Editing a minibinder against a DUF1642 domain-containing protein

The target is a DUF1642 domain-containing protein with this sequence: MKRDEAVQKLVTVGHLSMAHAEDLYDSIIPKPVVKQYVADWYEEIKGEFYLNLHYLAWDMFENLDEDACEPKKALEDDLTRWYRKNKNAITTLVNMHQFGYEVEKEKRYTVRFKGLCDKNIYLTANLFRNFWKIKEDIDGCEGTVHTRKELEDAGFGWVFDCPGVEVEEVDE

The starting binder is: NPKAERYVERLMDAAEHDTQKARALIARLASGEDLSEARREAIIEQIEILLLKVKLLVNEAIEVIEEEEAAQ

Predicted complex (target, then binder):
């Protein structure tokens, strides 16, 4: 029974609001938590989900070097790498389709410089992350919170191994 | 419904393809080919994946047929 069908039955038979029925269902049936690129693929292809799952698995099978148990050519996109490395990929994708899913929240960090002003000197970026500066600012201000990838792409990956800065994960 | 009939046909064509692949892999295991234990396990895992895919494809085809019958 698909999630939408089960939730509708909770509304009609259980006399629940839609929001309450969704909350109850989700409390009982844990949704897979997946990377954004898995969700993006799923949303693009879900209209013919079982055929597109078949074609994804077929592409992985046909590209396998049987003698080395490795791909014959580099599989370069994130989805195919995820599929190959995750033995439960098919089950996860089926569960996404049947039960719904949530997207994995990427960890976000502030980068504070020690020894200058105690709590207010942060590595800061503009909205498009193409202009970076060190600024005295209020903690949690927009532009002071970054993902690891954002930091690495801008050339600041070294902050994670630098004793002169404090990298603090932001809870949210 | 011609759209539903075409969809079921595509699902069953995919299931037939996976069944044929699984038969070939089973034949390879039965052939007496000198395979490492790791290769044998990999082949068995591929057969299991193919059979799971066949089950999923056939179940979707059955659901589409039942939905069309209920609409009559």
């Amino acid at each position: 029974m698909k999630r939408d069908e089960a939730v509708q039955k909770l509304v009609t038979v259980g006399h629940l609001s839609m929001a309450h029925a969704e909350d109850l269902y989700d409390s009982i049936i844990p949704k897979p938590v997946v990377k954004q690129y898995v969700a993006d693929w799923y949303e693009e292809i879900k209209g013919e989900f079982y055929l597109n799952l078949h074609y994804l698995a077929w592409d992985m099978f046909e590209n396998l070097d049987e003698d080395a148990c490795e791909p014959k050519k580099a599989l370069e996109d994130d989805l195919t790498r995820w599929y190959r490395k995750n033995k439960n990929a098919i089950t996860t994708l089926v569960n996404m389709h049947q039960f719904g899913y949530e997207v994995e929240k990427e960890k976000r960090y502030t980068v504070r410089f020690k020894g200058l002003c105690d709590k207010n000197i942060y590595l800061t970026a503009n909205l498009f992350r193409n202009f970076w500066k060190i600024k005295e600012d209020i903690d949690g201000c927009e532009g002071t919170v970054h993902t690891r990838k954002e930091l690495e792409d801008a050339g600041f990956g070294w902050v994670f191994d630098c004793p002169g800065v404090e990298v603090e994960e932001v809870d949210e | 419904n011609p759209k539903a009939e075409r969809y079921v046909e595509r699902l069953m064509d995919a299931a037939e393809h996976d069944t044929q692949k699984a038969r070939a892999l089973i034949a390879r295991l039965a052939s007496g080919e000198d395979l490492s234990e790791a290769r044998r396990e990999a082949i068995i895992e591929q057969i299991e994946i193919l059979l799971l895919k066949v089950k999923l494809l056939v179940n979707e085809a059955i659901e589409v047929i039942e939905e069309e019958e209920a609409a009559q």

All structures and outcomes described here come from computational predictions of the interface, with nothing measured in the lab.

The first step is E60R, on the binder's second helix, where the glutamate rests against target Y50. The modelled interface deteriorates, so the starting design remains the reference, the best version so far and the basis for the next edit. The variant has no reliable predicted placement, leaving it unclear whether arginine's charge or its length is responsible.

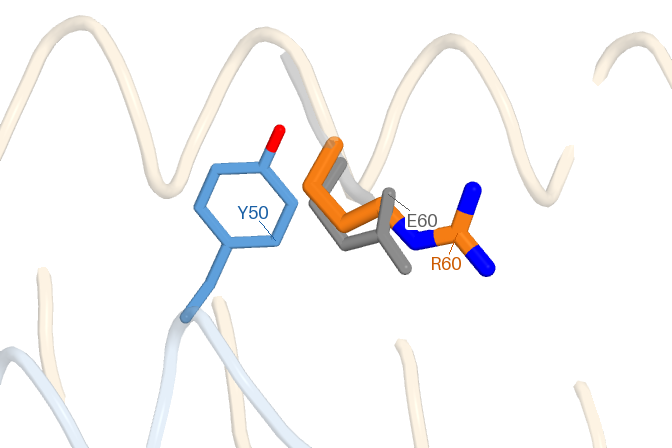
E60R beside target Y50, with the old side chain in gray, the new one in orange and the target residue in blue. The close-ups each come from a single predicted structure, whose polar contacts are dashed; the text counts only contacts that most of the models share.

Next comes R39E, also on the second helix. The arginine lies against target E66 and hydrogen bonds to its backbone. Here too the modelled interface deteriorates, and R39 stays. The new contacts are uncertain, but glutamate cannot donate that hydrogen bond, and its negative charge probably sits poorly beside the target's acidic E66 and D67.

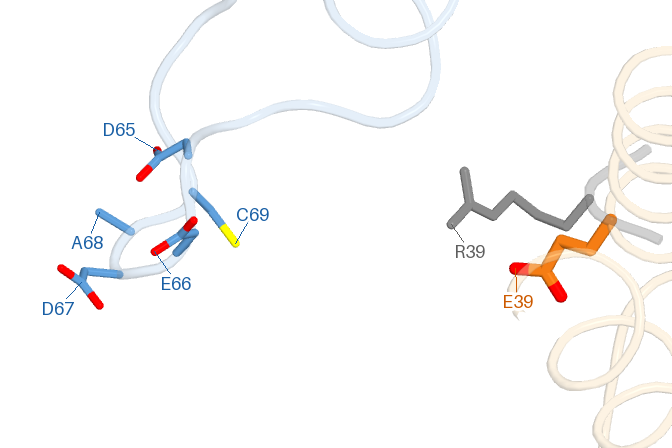
R39E with target residues D65, E66, D67, A68 and C69.

L56V shortens a second-helix leucine that touches target Y50 and V94. The modelled interface is about the same, and the reference keeps its leucine. Valine reaches both partners. Elsewhere, binder K21 trades its salt bridge to target E62 for contact with target W58, and binder K53 meets target I90. A somewhat smaller hydrophobic side chain seems sufficient here.

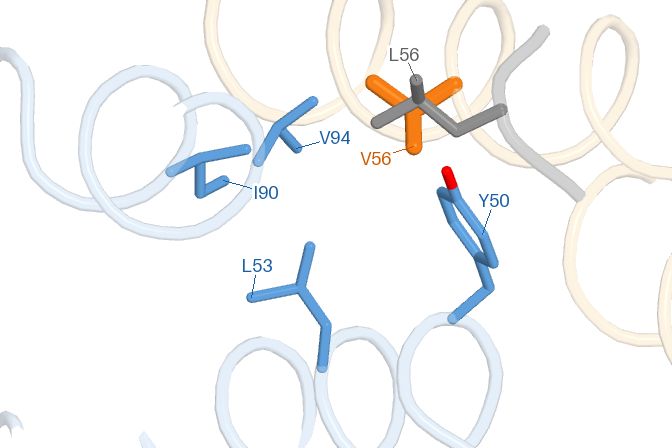
L56V among target Y50, L53, I90 and V94.

On the first helix, K21R replaces a lysine that leans on target F61 and forms a salt bridge with target E62. This leaves the modelled interface essentially unchanged, and the edit is not kept. Arginine only brushes target F61, E62, L64 and D65, which suggests that the lysine's particular contacts are not critical.

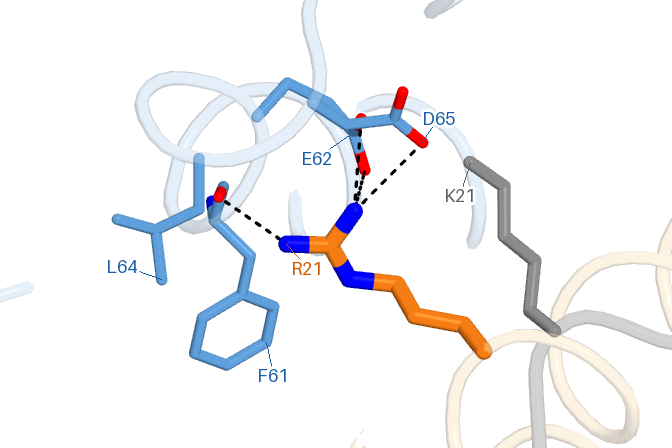
K21R near target F61, E62, L64 and D65.

R10Y puts an aromatic ring on the first helix, in place of an arginine that pairs with target E48 and lies against target L51. The modelled interface deteriorates sharply, and R10 is retained. No dependable pose emerges for the variant. Tyrosine could plausibly cover a leucine but cannot form a salt bridge, so the lost charge pair is a likely cause.

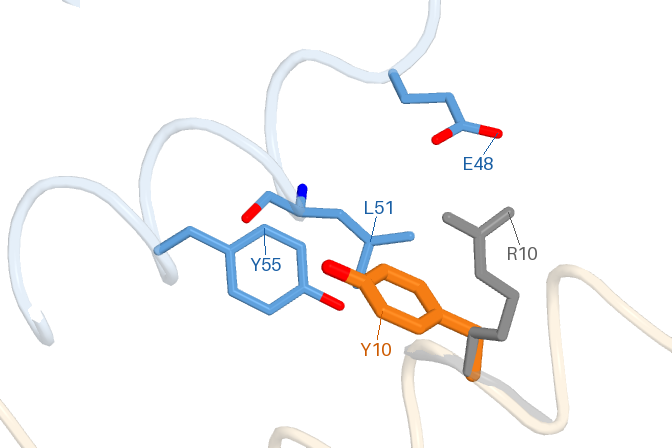
R10Y laid onto the reference pose, with target E48, L51 and Y55.

The next step, A42N, changes a second-helix alanine that just grazes C69 in a target loop. The modelled interface improves, and this variant becomes the reference. Asparagine sits more fully against C69, probably because it reaches across a gap that alanine leaves open. Binder K21 also exchanges its salt bridge with target E62 for contact with target W58, while binder R39 loses its packing against target E66, so the benefit may not be purely local.

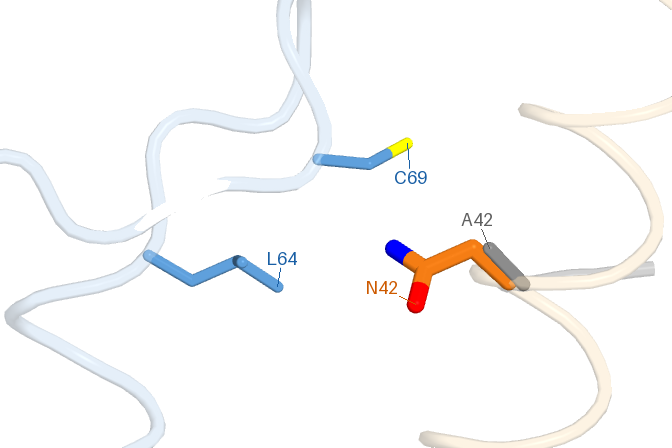
A42N with target L64 and C69.

L50F follows, at a second-helix leucine in only glancing contact with target W58. Again the modelled interface improves, and the reference now carries A42N + L50F. Phenylalanine settles against both W58 and F61 of the target, although binder H17 loses touch with W58 and binder R39 with target D67. The broad ring likely covers this aromatic patch more completely than leucine does.

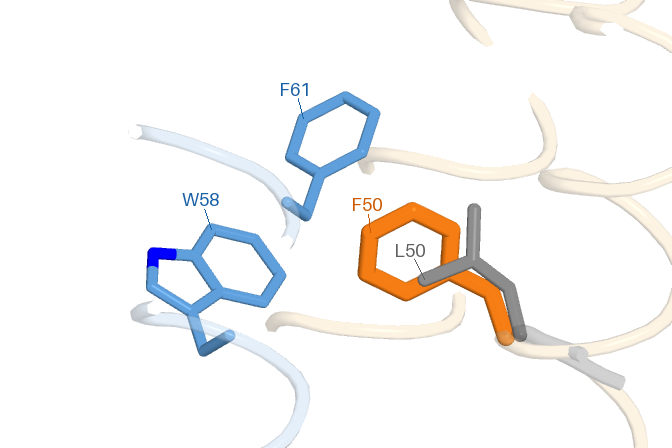
L50F beside target W58 and F61.

Back on the first helix, D18S alters an aspartate that hydrogen bonds to target H54. The modelled interface holds steady, so D18 stays. Serine makes a hydrogen bond to the same histidine, suggesting that a small polar group can serve without a negative charge. Binder H17 and I49 gain contact with target W58 and I90 respectively, and binder K53 hydrogen bonds to target H54, all without a net benefit.

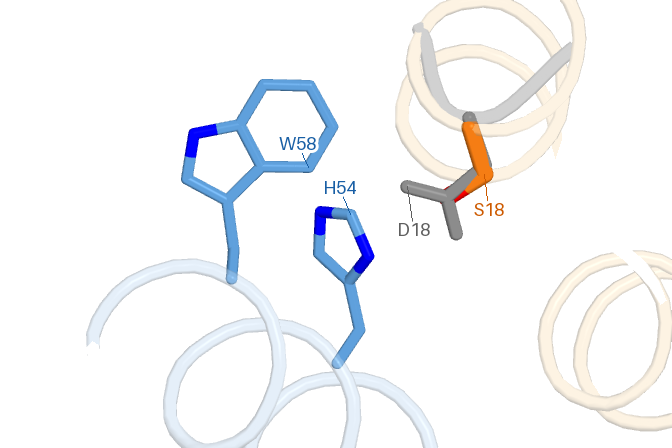
D18S with target H54 and W58.

E67D trims a glutamate near the end of the second helix, close to the like-charged E5 of the target. There is no appreciable change in the modelled interface, and the reference stands. Aspartate has no consistent target partner, while binder H17 and R39 regain their contacts with target W58 and D67. Any repulsion from E5 is probably minor.

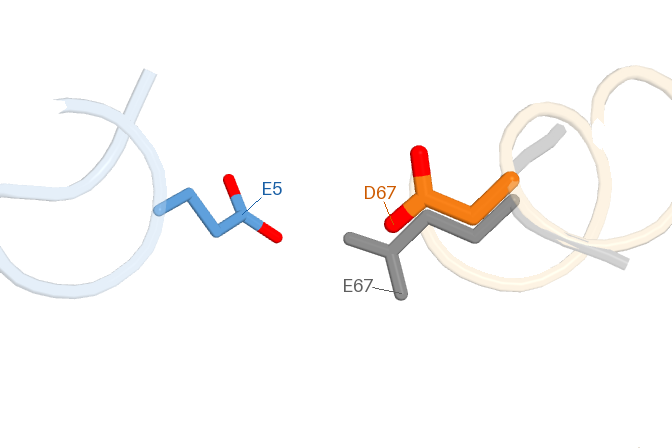
E67D and target E5.

L56F returns to the binder leucine lying against target Y50 and V94, this time with a larger side chain. The modelled interface deteriorates, and the edit is dropped. Phenylalanine keeps both partners and adds target I90. Binder H17 and K53 also pick up target W58 and I90, but binder L57 loses target H54. Since valine is tolerated here, the ring may be too bulky to fit without disturbing its neighbors.

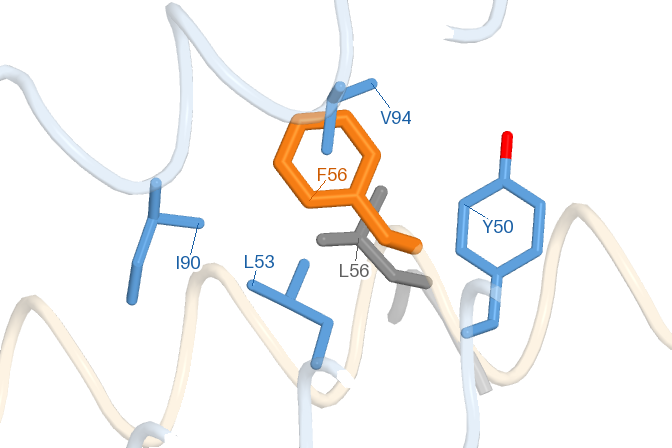
L56F among target Y50, L53, I90 and V94.

One position along, L57T replaces a leucine nestled against target Y50 and H54. The result is a large deterioration of the modelled interface, so the leucine remains. The binder can no longer be placed with confidence. Threonine is shorter, more polar and less suited to a helix, and could compromise both the hydrophobic contact and the helix that presents it.

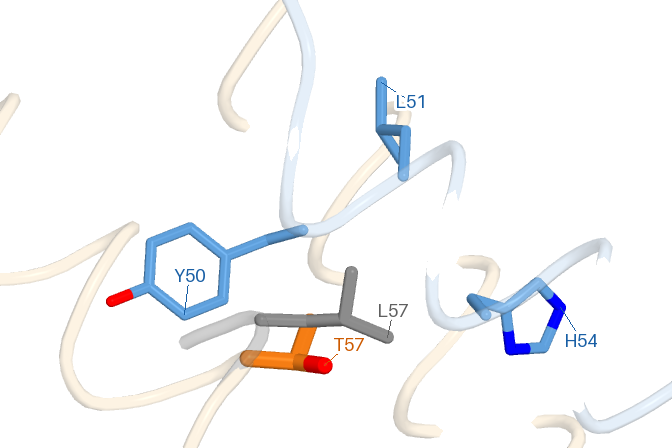
L57T with target Y50, L51 and H54.

E45W introduces tryptophan at a second-helix glutamate that makes only faint contact with target K87. The modelled interface deteriorates severely, and the reference keeps E45. Tryptophan does lie against K87, and binder I49 gains target I90, so the contacts do not explain the result. One possibility is that an acidic side chain near that lysine matters more than its light contact implies.

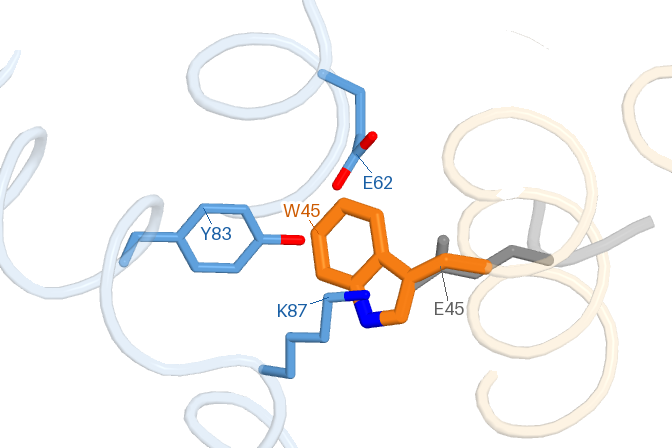
E45W near target E62, Y83 and K87.

The neighboring edit, Q46Y, swaps out a glutamine that rests on target F61. This also brings a steep deterioration in the modelled interface and is set aside. With the variant's pose uncertain, its contacts cannot be read. Binder F50 already occupies part of the surface of F61, and there may be too little room for another rigid ring.

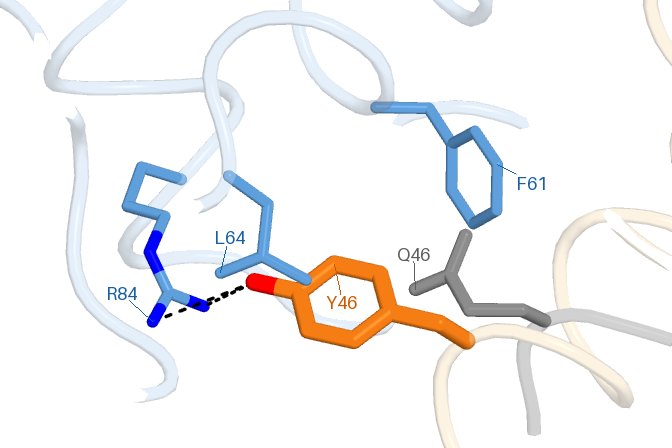
Q46Y with target F61, L64 and R84.

D18K revisits the binder aspartate that hydrogen bonds to target H54. With lysine, the modelled interface deteriorates greatly, and D18 is kept. The prediction offers no trustworthy arrangement of the two proteins. Because serine is accepted here, losing the negative charge is unlikely to be the whole cause. A long, positive side chain probably fits badly beside target H54 and W58.

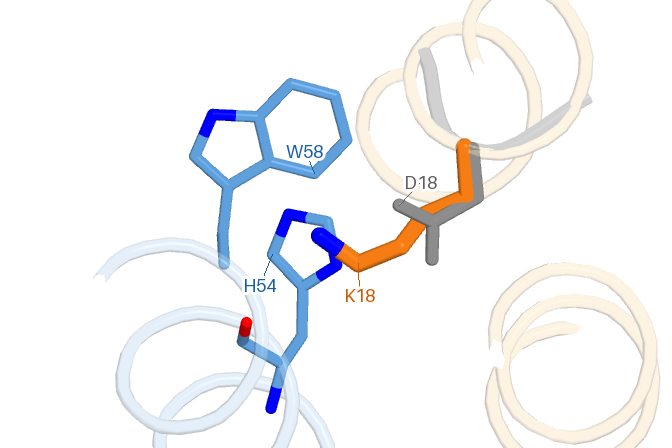
D18K laid onto the reference pose, with target H54 and W58.

K53L changes a second-helix lysine that touches target A57 in the reference. The modelled interface improves, and the edit is carried forward. The new leucine sits against the target's own L53 and its neighbor H54. Binder E45 now forms a salt bridge with target K87, while binder L57 loses contact with target H54. Leucine likely suits this largely hydrophobic surface because it covers it without burying a charge.

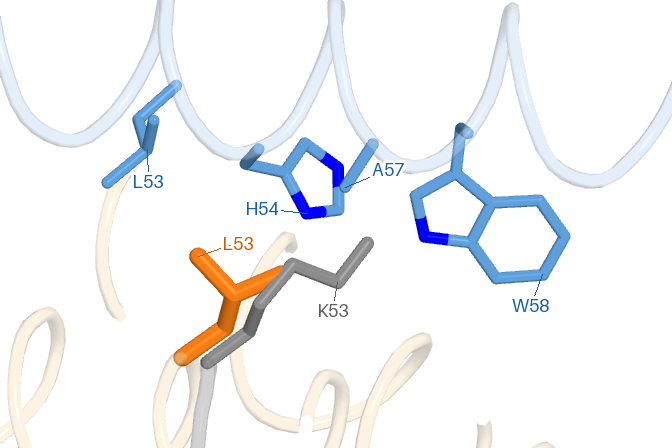
Binder edit K53L with target L53, H54, A57 and W58.

The best design overall is A42N + L50F + K53L, whose modelled interface is confidently predicted and greatly improved over the start. Its sequence is: NPKAERYVERLMDAAEHDTQKARALIARLASGEDLSEARRENIIEQIEIFLLLVKLLVNEAIEVIEEEEAAQ

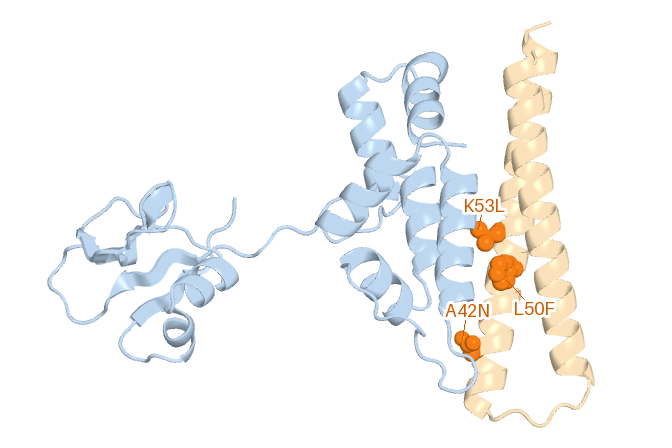
The final complex, with the target in pale blue, the binder in pale orange and the side chains that differ from the start as orange spheres.

Against this target, the predictions favor a hydrophobic core with carefully sized side chains on the binder's second helix. That means an aromatic ring at position 50 for target W58 and F61, leucine at 53 for target L53 and H54, leucine or valine at 56 for target Y50 and V94, and leucine at 57 for target Y50. On the first helix, binder Y7 and L11 cover target L51, though no step tests them.

Around that core, they favor polar and charged residues: arginine at binder position 10 for target E48, arginine at 39 for the target's acidic loop at E66 and D67, and a small hydrogen-bonding residue at 18 for target H54. Glutamate is preferred at binder positions 45 and 60, facing target K87 and Y50, and glutamine at 46, facing target F61. Asparagine at binder position 42 does better than alanine, although its contact with target C69 is not prominent in the final model. Binder positions 21 and 67 accept conservative swaps.

The edits to avoid, according to the predictions, are charge reversals at binder positions 18, 39 and 60, threonine at 57, and aromatic rings at 10, 45, 46 and 56. Among the rings tried, only the one at position 50 helps, where it turns a glancing contact into close packing against the target's own aromatic side chains.